# Nanobody substitutions against an archaeal HK97 gp10 family phage protein

The target is an HK97 gp10 family phage protein from Archaea, or possibly one domain of it.

Target sequence: MVKQISLDAWQVKHLTDLLAKGSEAATKTGRPIVLYRQTVEEENDCYEEIVCTITDGYVIEQTVTSGGVLPPSFGQQRVFAVEKYPQELLKKSRDRFLELIDLLEEQLG

Starting nanobody, numbered sequentially rather than by an antibody scheme: EVQLVESGGGLVQPGGSLRLSCAASGFFSINDAMSWVRQAPGKGLEWVATIIELLQYIDYVDSVKGRFTISRDNAKKSLYLQMNSLRAEDTAVYYCAKGRIWNGGFNYDYRGQGTLVTVSS

In silico complex, binder last:
Amino acid sequence: MVKQISLDAWQVKHLTDLLAKGSEAATKTGRPIVLYRQTVEEENDCYEEIVCTITDGYVIEQTVTSGGVLPPSFGQQRVFAVEKYPQELLKKSRDRFLELIDLLEEQLG
Amino acid sequence: EVQLVESGGGLVQPGGSLRLSCAASGFFSINDAMSWVRQAPGKGLEWVATIIELLQYIDYVDSVKGRFTISRDNAKKSLYLQMNSLRAEDTAVYYCAKGRIWNGGFNYDYRGQGTLVTVSS
């Protein structure tokens, strides 16, 4: 019987492998890698965004609020193991999931 | 208990430069927001600059953009502020600070005792 692999399962494994490469690069350089930034609210001089980074085997989503003359403040933080993040991202947003694959293929090859 | 020590302040002429340093003892995480804040004579605290290494985030108050550069050295547990093109209005006690800042105010978990910068001809 031929084993069938769904497109989603293949893409999840593919992104996992790309994130592992990113985590290894961040460890070697000692610098986190920003995977994406997304503005979630903007009112005049105030911004709320999610910054997603990878470091040392983890993906971290951090909400940051900043604006005008005020320093940034931290909102919600979510931490994922590299091997678990692709499934979580796919559940949340297929568009972001596919965009991240494209981005990392271009950057990490 | 104070864990941050600032240094490098002094008297300088307008247009001059100074480099401030902040040595941290204890925990120095890439997750921390590290900031410079300042207090001019008779005034309240003013945020100057913040660096958050985890997010590759650096920002400055508009009045110092292009003149000041914040940086950090994790191996030395140190924070720096390179100040160029100094003006009289930059005269203040400068504090290194660690922590979070809420909208509409400043709440730092830790800050040092400060270093005085005087810009005067």

All structures and effects on binding described here are computed, and none has been tested by experiment.

## 1. Gly104 to Val

Gly104, in the binder's CDR3, has no stable contact with the target. Were the binder to take on Val here, the predicted result would be weaker binding. The variant cannot be placed reliably on the target, perhaps because a branched side chain distorts the loop. The starting design remains the incumbent, the best so far.

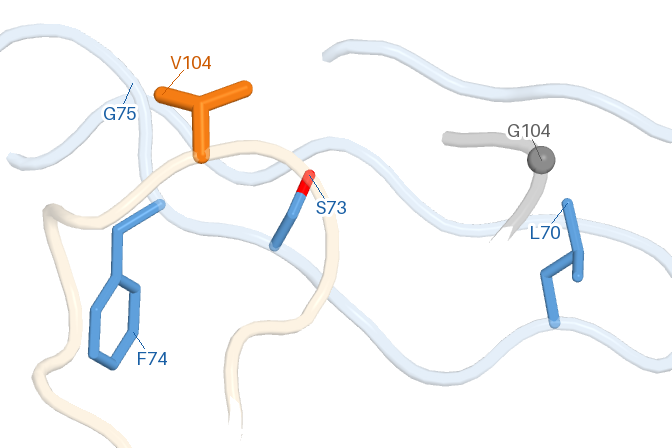
Gly104 to Val, overlaid on the incumbent's pose near target Leu70, Ser73 and Phe74, with the old residue gray, the new orange and the target's residues blue. Each close-up shows one of several predicted models, with close polar atoms joined by dashes; the description keeps to bonds found in a majority of the models.

## 2. Leu54 to Asn

Leu54 in CDR2 rests against target Ile60. With Asn in its place, the binder's modeled hold on the target loosens. No dependable bound arrangement emerges, and a polar amide is probably a poor partner for isoleucine. Leu54 stays.

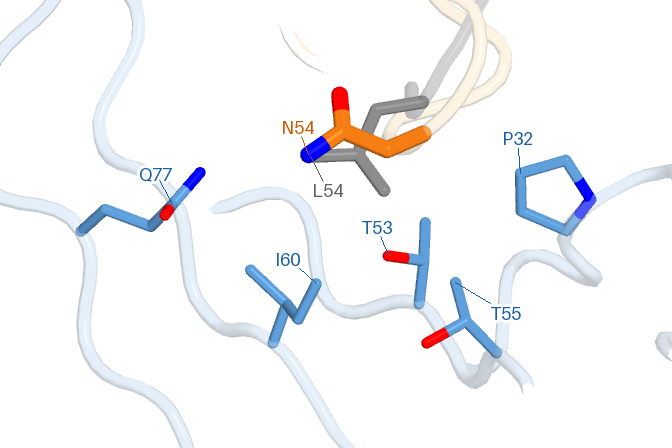
Leu54 to Asn, beside target Thr53, Thr55 and Ile60.

## 3. Gln56 to Leu and Arg100 to Pro

Gln56 in CDR2 hydrogen-bonds to the target's Pro32 backbone, touches its Val34 and uses its own backbone to bond with target Arg37. Binder Arg100 grazes target Phe74. With both substitutions, the binder is expected to bind about as tightly. Leu56 trades the Pro32 bond for nonpolar contact and keeps the rest, Pro100 still grazes Phe74, and binder Leu54 gains a backbone hydrogen bond to target Thr53. Gains and losses may cancel, and neither substitution is kept.

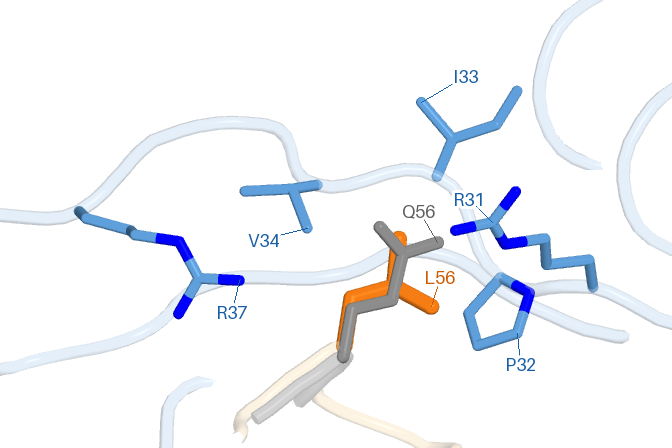
Gln56 to Leu, with target Pro32, Val34 and Arg37.

## 4. Tyr57 to Gln

Tyr57 in CDR2 hydrogen-bonds to target Ser66 and leans on target Pro72. Introduced into the binder, Gln gives a predicted affinity that is compromised. The binding geometry becomes uncertain, plausibly because glutamine is too short to replace those contacts. The incumbent stands.

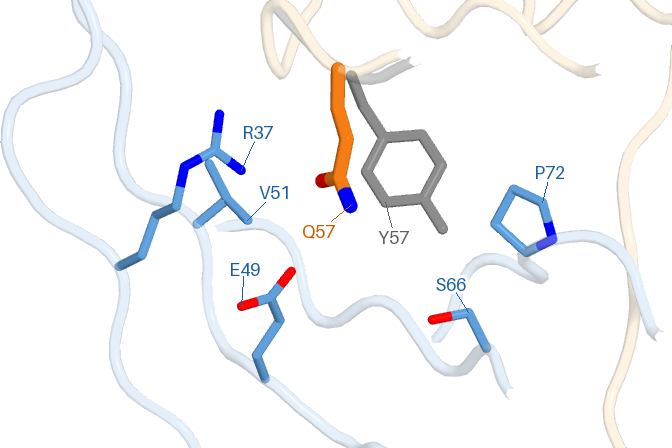
Tyr57 to Gln, overlaid on the incumbent's pose near target Ser66 and Pro72.

## 5. Asn103 to Arg and Gly105 to Met

Neither CDR3 residue touches the target consistently. Were the binder to take on both substitutions, the computed result would be reduced binding. No clear docking is found. Added bulk or positive charge could be responsible, but the two effects cannot be separated, and both substitutions are dropped.

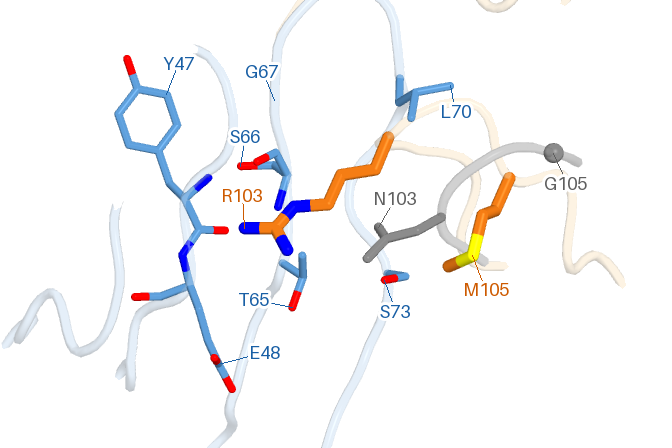
Asn103 to Arg and Gly105 to Met, overlaid on the incumbent's pose near target Tyr47, Glu48 and Ser73.

## 6. Asn31 to Met

Asn31 in CDR1 only brushes target Phe74. With Met, the binder's predicted hold is essentially unchanged. The new side chain skims target Gln77 instead, probably burying too little surface to matter. The incumbent is retained.

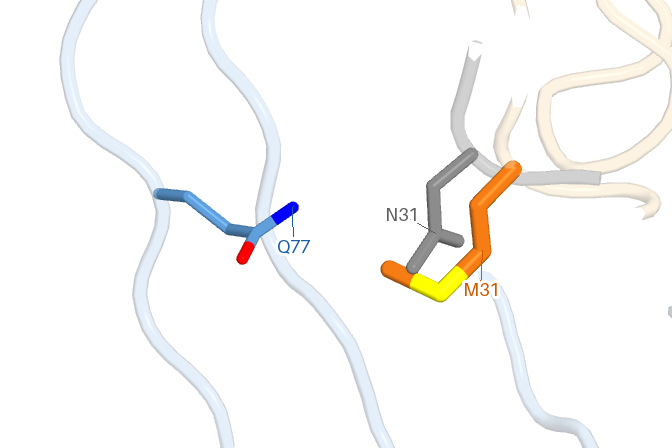
Asn31 to Met, next to target Gln77.

## 7. Asn31 to Gln and Tyr57 to Arg

Binder Asn31 lies at the edge of target Phe74, while binder Tyr57 engages target Ser66 and Pro72. With both substitutions, the binder is expected to bind more tightly, and this variant becomes the incumbent.

Arg57 keeps the Ser66 hydrogen bond, lies against target Val64 and forms a salt bridge with target Glu49. Gln31 just reaches target Ile60. Elsewhere, binder Ile30 meets target Thr55, binder Asp59 meets Pro72, and the binder's Leu54 backbone bonds to target Thr53. Arginine, whose nonpolar stem and charged tip suit a valine beside a glutamate, is the likelier contributor, though no variant isolates it.

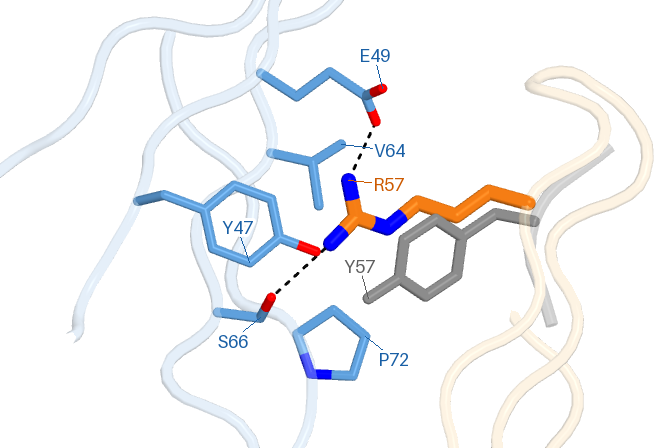
Tyr57 to Arg, with target Glu49, Val64 and Ser66.

## 8. Asp59 to Ala

Asp59 in CDR2 now sits against target Pro72. Introduced here, Ala gives a lower computed affinity. It still touches Pro72, which suggests that the carboxylate supplies something beyond packing, perhaps a counterweight to the charge of binder Arg57. Asp59 stays.

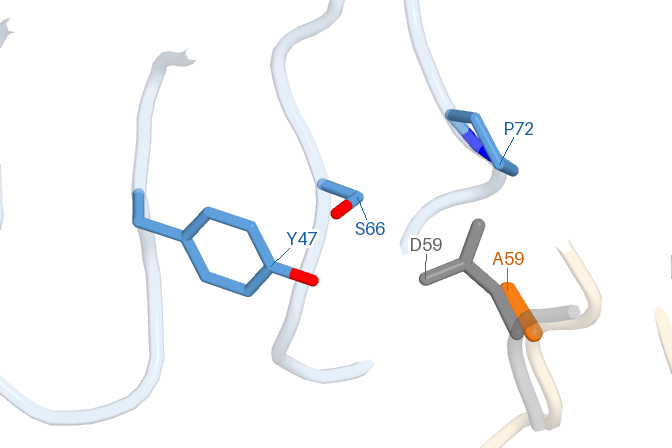
Asp59 to Ala, near target Tyr47, Ser66 and Pro72.

## 9. Trp102 to Thr and Asn103 to Ser

In the incumbent, both CDR3 residues make glancing contact with target Phe74. Were the binder to take on this pair, the predicted result would be little change in binding. Neither new residue holds a steady contact, so even the large tryptophan seems to add little. The pair is not carried forward.

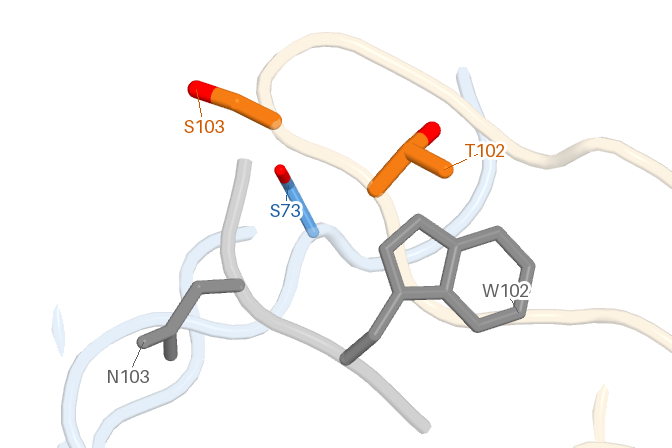
Trp102 to Thr and Asn103 to Ser near target Ser73, with the incumbent overlaid on the variant's pose.

## 10. Thr50 to Met and Glu53 to Leu

In CDR2, Thr50 contacts target Pro72 and Glu53 forms a salt bridge with target Arg31. With both substitutions, the modeled hold loosens sharply. The complex has no trustworthy geometry. Methionine may crowd the proline, and leucine cannot pair with a charge, so either could be at fault. Both are discarded.

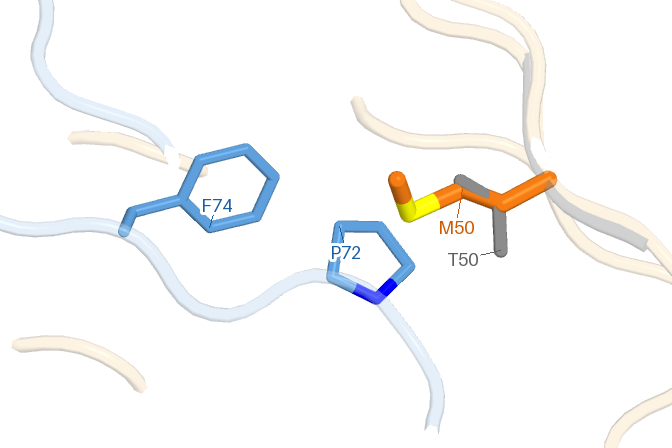
Thr50 to Met, overlaid on the incumbent's pose near target Pro72 and Phe74.

## 11. Asn103 to Glu

Binder Asn103 lightly touches target Phe74. With Glu, the binder is expected to bind more tightly. Glu103 has no persistent target partner, so the contacts do not explain the gain, although longer-range electrostatics or loop shape might. It joins Gln31 and Arg57 in the new incumbent.

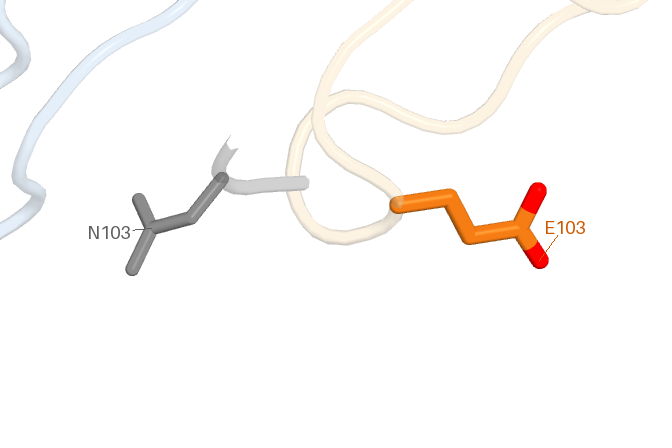
Asn103 to Glu, with the earlier binder overlaid on the variant's pose and no target residue near enough to draw.

## 12. Thr50 to Leu and Leu55 to Asp

Binder Thr50 abuts target Pro72. Leu55, also in CDR2, nestles against target Val51 and Gln62 while its backbone bonds to target Arg37. Introduced together, the substitutions give a predicted affinity that is severely compromised. The binder finds no convincing placement. Burying a charge at 55 or adding bulk at 50 could each account for this, and neither is kept.

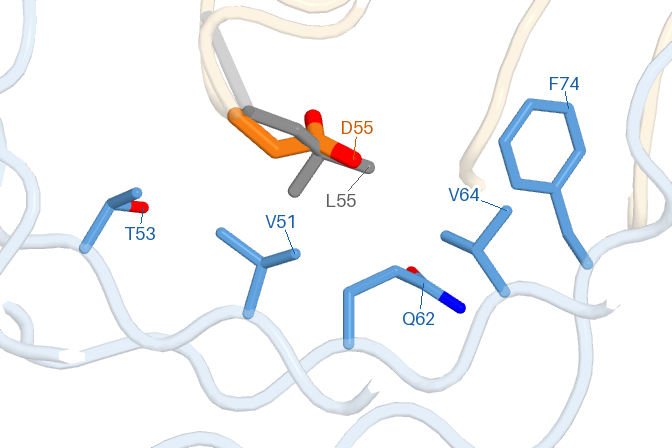
Leu55 to Asp, overlaid on the incumbent's pose near target Val51, Gln62 and Val64.

## 13. Leu55 to Tyr

Here binder Leu55, the partner of target Val51 and Gln62, changes alone. Were the binder to take on Tyr, the expected result would be a large loss of binding. Its contacts cannot be assigned reliably, but the space on the target's strands likely fits leucine better than a long, rigid ring with a polar tip. Leu55 stays.

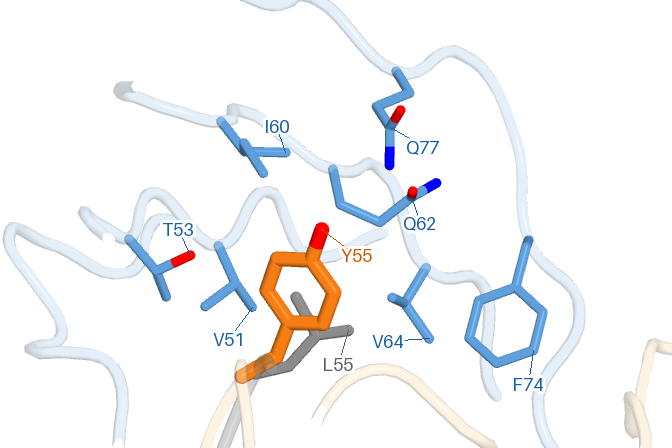
Leu55 to Tyr, overlaid on the incumbent's pose near target Val51, Ile60, Gln62 and Phe74.

## 14. Gln56 to Glu and Ile101 to Pro

Binder Gln56 contacts target Pro32, Val34 and Arg37, and Ile101 in CDR3 rests on target Phe74. With both substitutions, the computed hold loosens. Glu56 loses the hydrogen bond to Pro32 but keeps its other contacts, Pro101 still meets Phe74, and binder Leu54 picks up target Thr55.

The Leu56 variant gave up that bond at no net predicted cost, so a negative charge near the Pro32 backbone, or a loop constrained by proline, is a likelier cause. The incumbent stands.

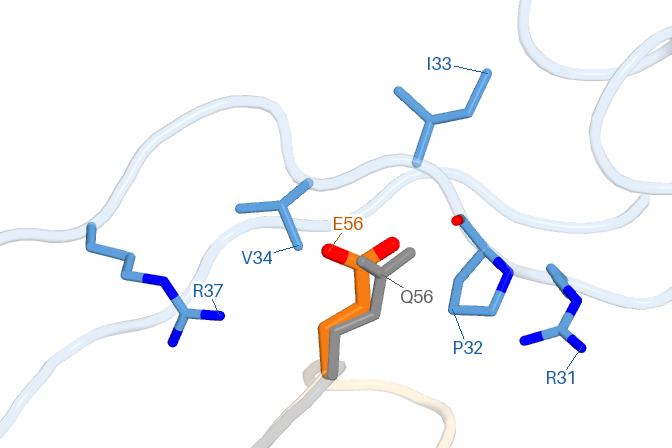
Gln56 to Glu, with target Pro32, Val34 and Arg37.

## 15. Gly104 to Ser

Binder Gly104 still lacks a steady target partner. With Ser, the binder is expected to bind about as tightly. Serine makes no lasting contact either, and the loop apparently accepts a small side chain more readily than branched valine. The incumbent keeps glycine.

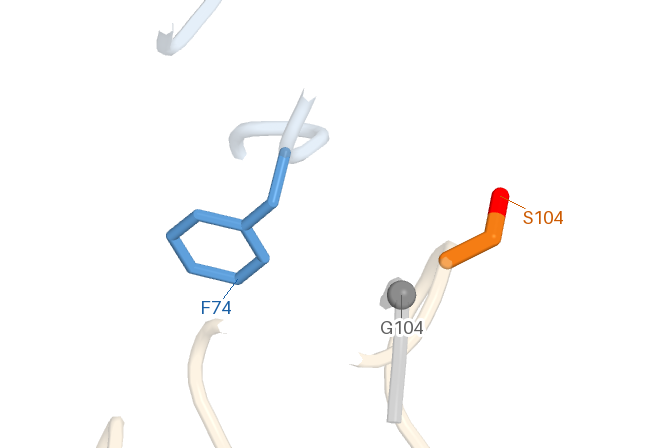
Gly104 to Ser, near target Phe74.

## 16. Asp59 to Ser

Binder Asp59 lies against target Pro72. Introduced in its place, Ser gives a reduced predicted affinity. The Pro72 contact survives, but binder Arg57 now sits close to target Arg37, another positive charge. Together with the alanine result, this suggests that the aspartate helps position or neutralize Arg57. Asp59 is retained.

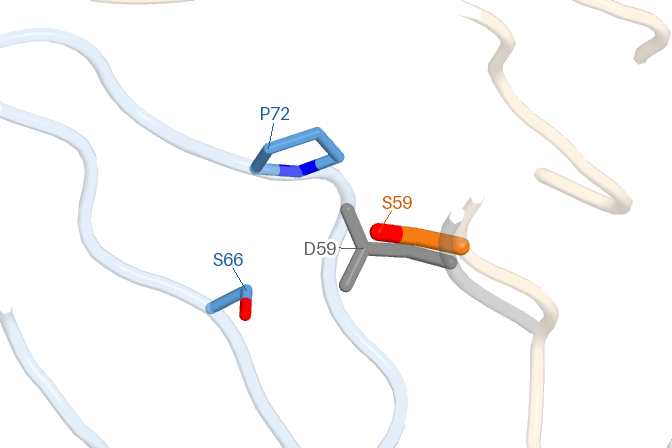
Asp59 to Ser, beside target Ser66 and Pro72.

## 17. Glu53 to Tyr

Binder Glu53 pairs its charge with target Arg31. Were the binder to take on Tyr, the modeled result would be a steep loss of binding. Tyr53 hydrogen-bonds to the target's Gly30 backbone and lies along its Gly30, Arg31 and Pro32, while binder Leu54 also reaches Pro32. These additions apparently cannot replace the salt bridge, and Glu53 stays.

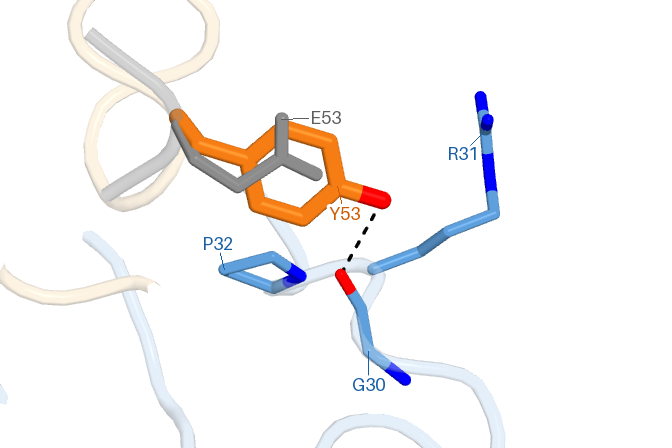
Glu53 to Tyr, with target Gly30, Arg31 and Pro32.

## 18. Ile52 to Pro

Ile52 in CDR2 presses against target Phe74. With Pro, the predicted hold loosens greatly. No credible complex emerges. Proline restricts the backbone and removes an amide hydrogen, so it may deform the segment that presents binder residues 53 to 57. The variant is set aside.

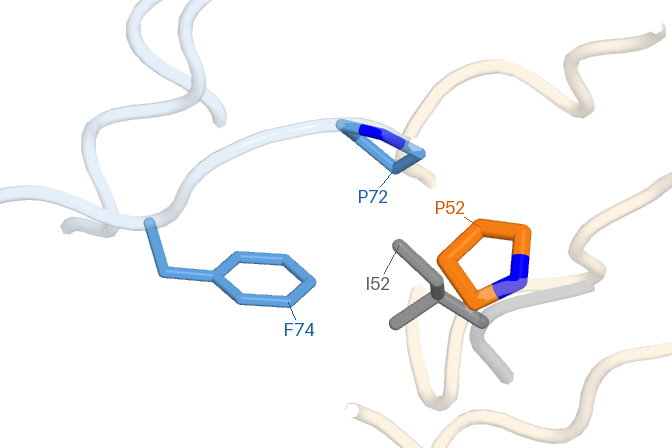
Ile52 to Pro, overlaid on the incumbent's pose near target Pro72 and Phe74.

## 19. Ala33 to Tyr

Ala33 in CDR1 touches target Phe74. With Tyr, the binder is expected to bind far more tightly. Tyr33 meets the same phenylalanine, and its ring probably covers much more of it than a methyl group can. The gain comes even though binder Gln56 loses its hydrogen bond to the target's Pro32 backbone. This variant becomes the incumbent.

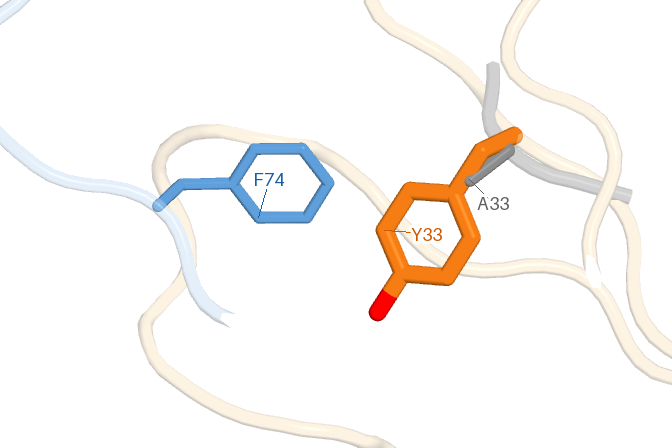
Ala33 to Tyr, beside target Phe74.

## What this target wants from a binder

The best design overall carries Asn31 to Gln, Ala33 to Tyr, Tyr57 to Arg and Asn103 to Glu. It is predicted to bind far more tightly than the start, and its interface is modeled with confidence.

Final sequence: EVQLVESGGGLVQPGGSLRLSCAASGFFSIQDYMSWVRQAPGKGLEWVATIIELLQRIDYVDSVKGRFTISRDNAKKSLYLQMNSLRAEDTAVYYCAKGRIWEGGFNYDYRGQGTLVTVSS

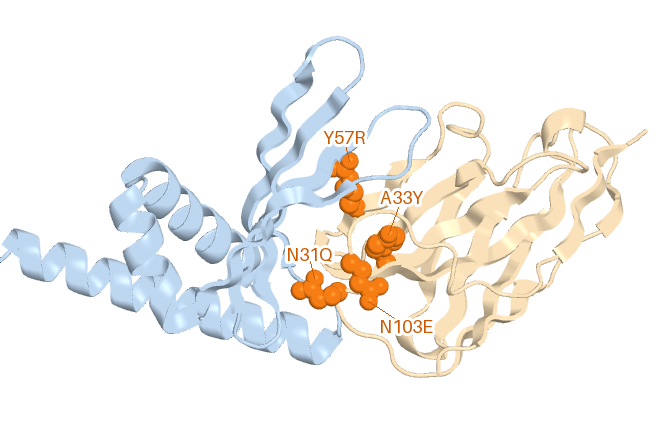
The final complex, with the target pale blue, the binder pale orange and the side chains that differ from the start as orange spheres.

The predictions favor broad nonpolar coverage of the target from Val69 to Phe74. An aromatic ring at binder position 33 joins Ile52 and Ile101 around target Phe74, while binder Trp47, Thr50, Val61 and Phe106 cover the preceding loop. Against the target's strands, the predictions favor leucines at binder positions 54 and 55, with backbone hydrogen bonds from CDR2 to target Thr53 and Arg37.

They also favor matched charges: binder Glu53, which pairs with target Arg31 in earlier models though not in the final one, and binder Arg57 opposite target Glu49, with Asp59 retained in the binder. Glu at binder position 103 is preferred for reasons the contacts leave open.

In the binder, the predictions argue against Pro at 52, Tyr at 53 or 55, Asn at 54, Gln at 57, Ala or Ser at 59, and Val at 104. Larger residues at 50, Asp at 55, Glu at 56, Pro at 101, Arg at 103 and Met at 105 also call for caution, although each appears only alongside a second substitution.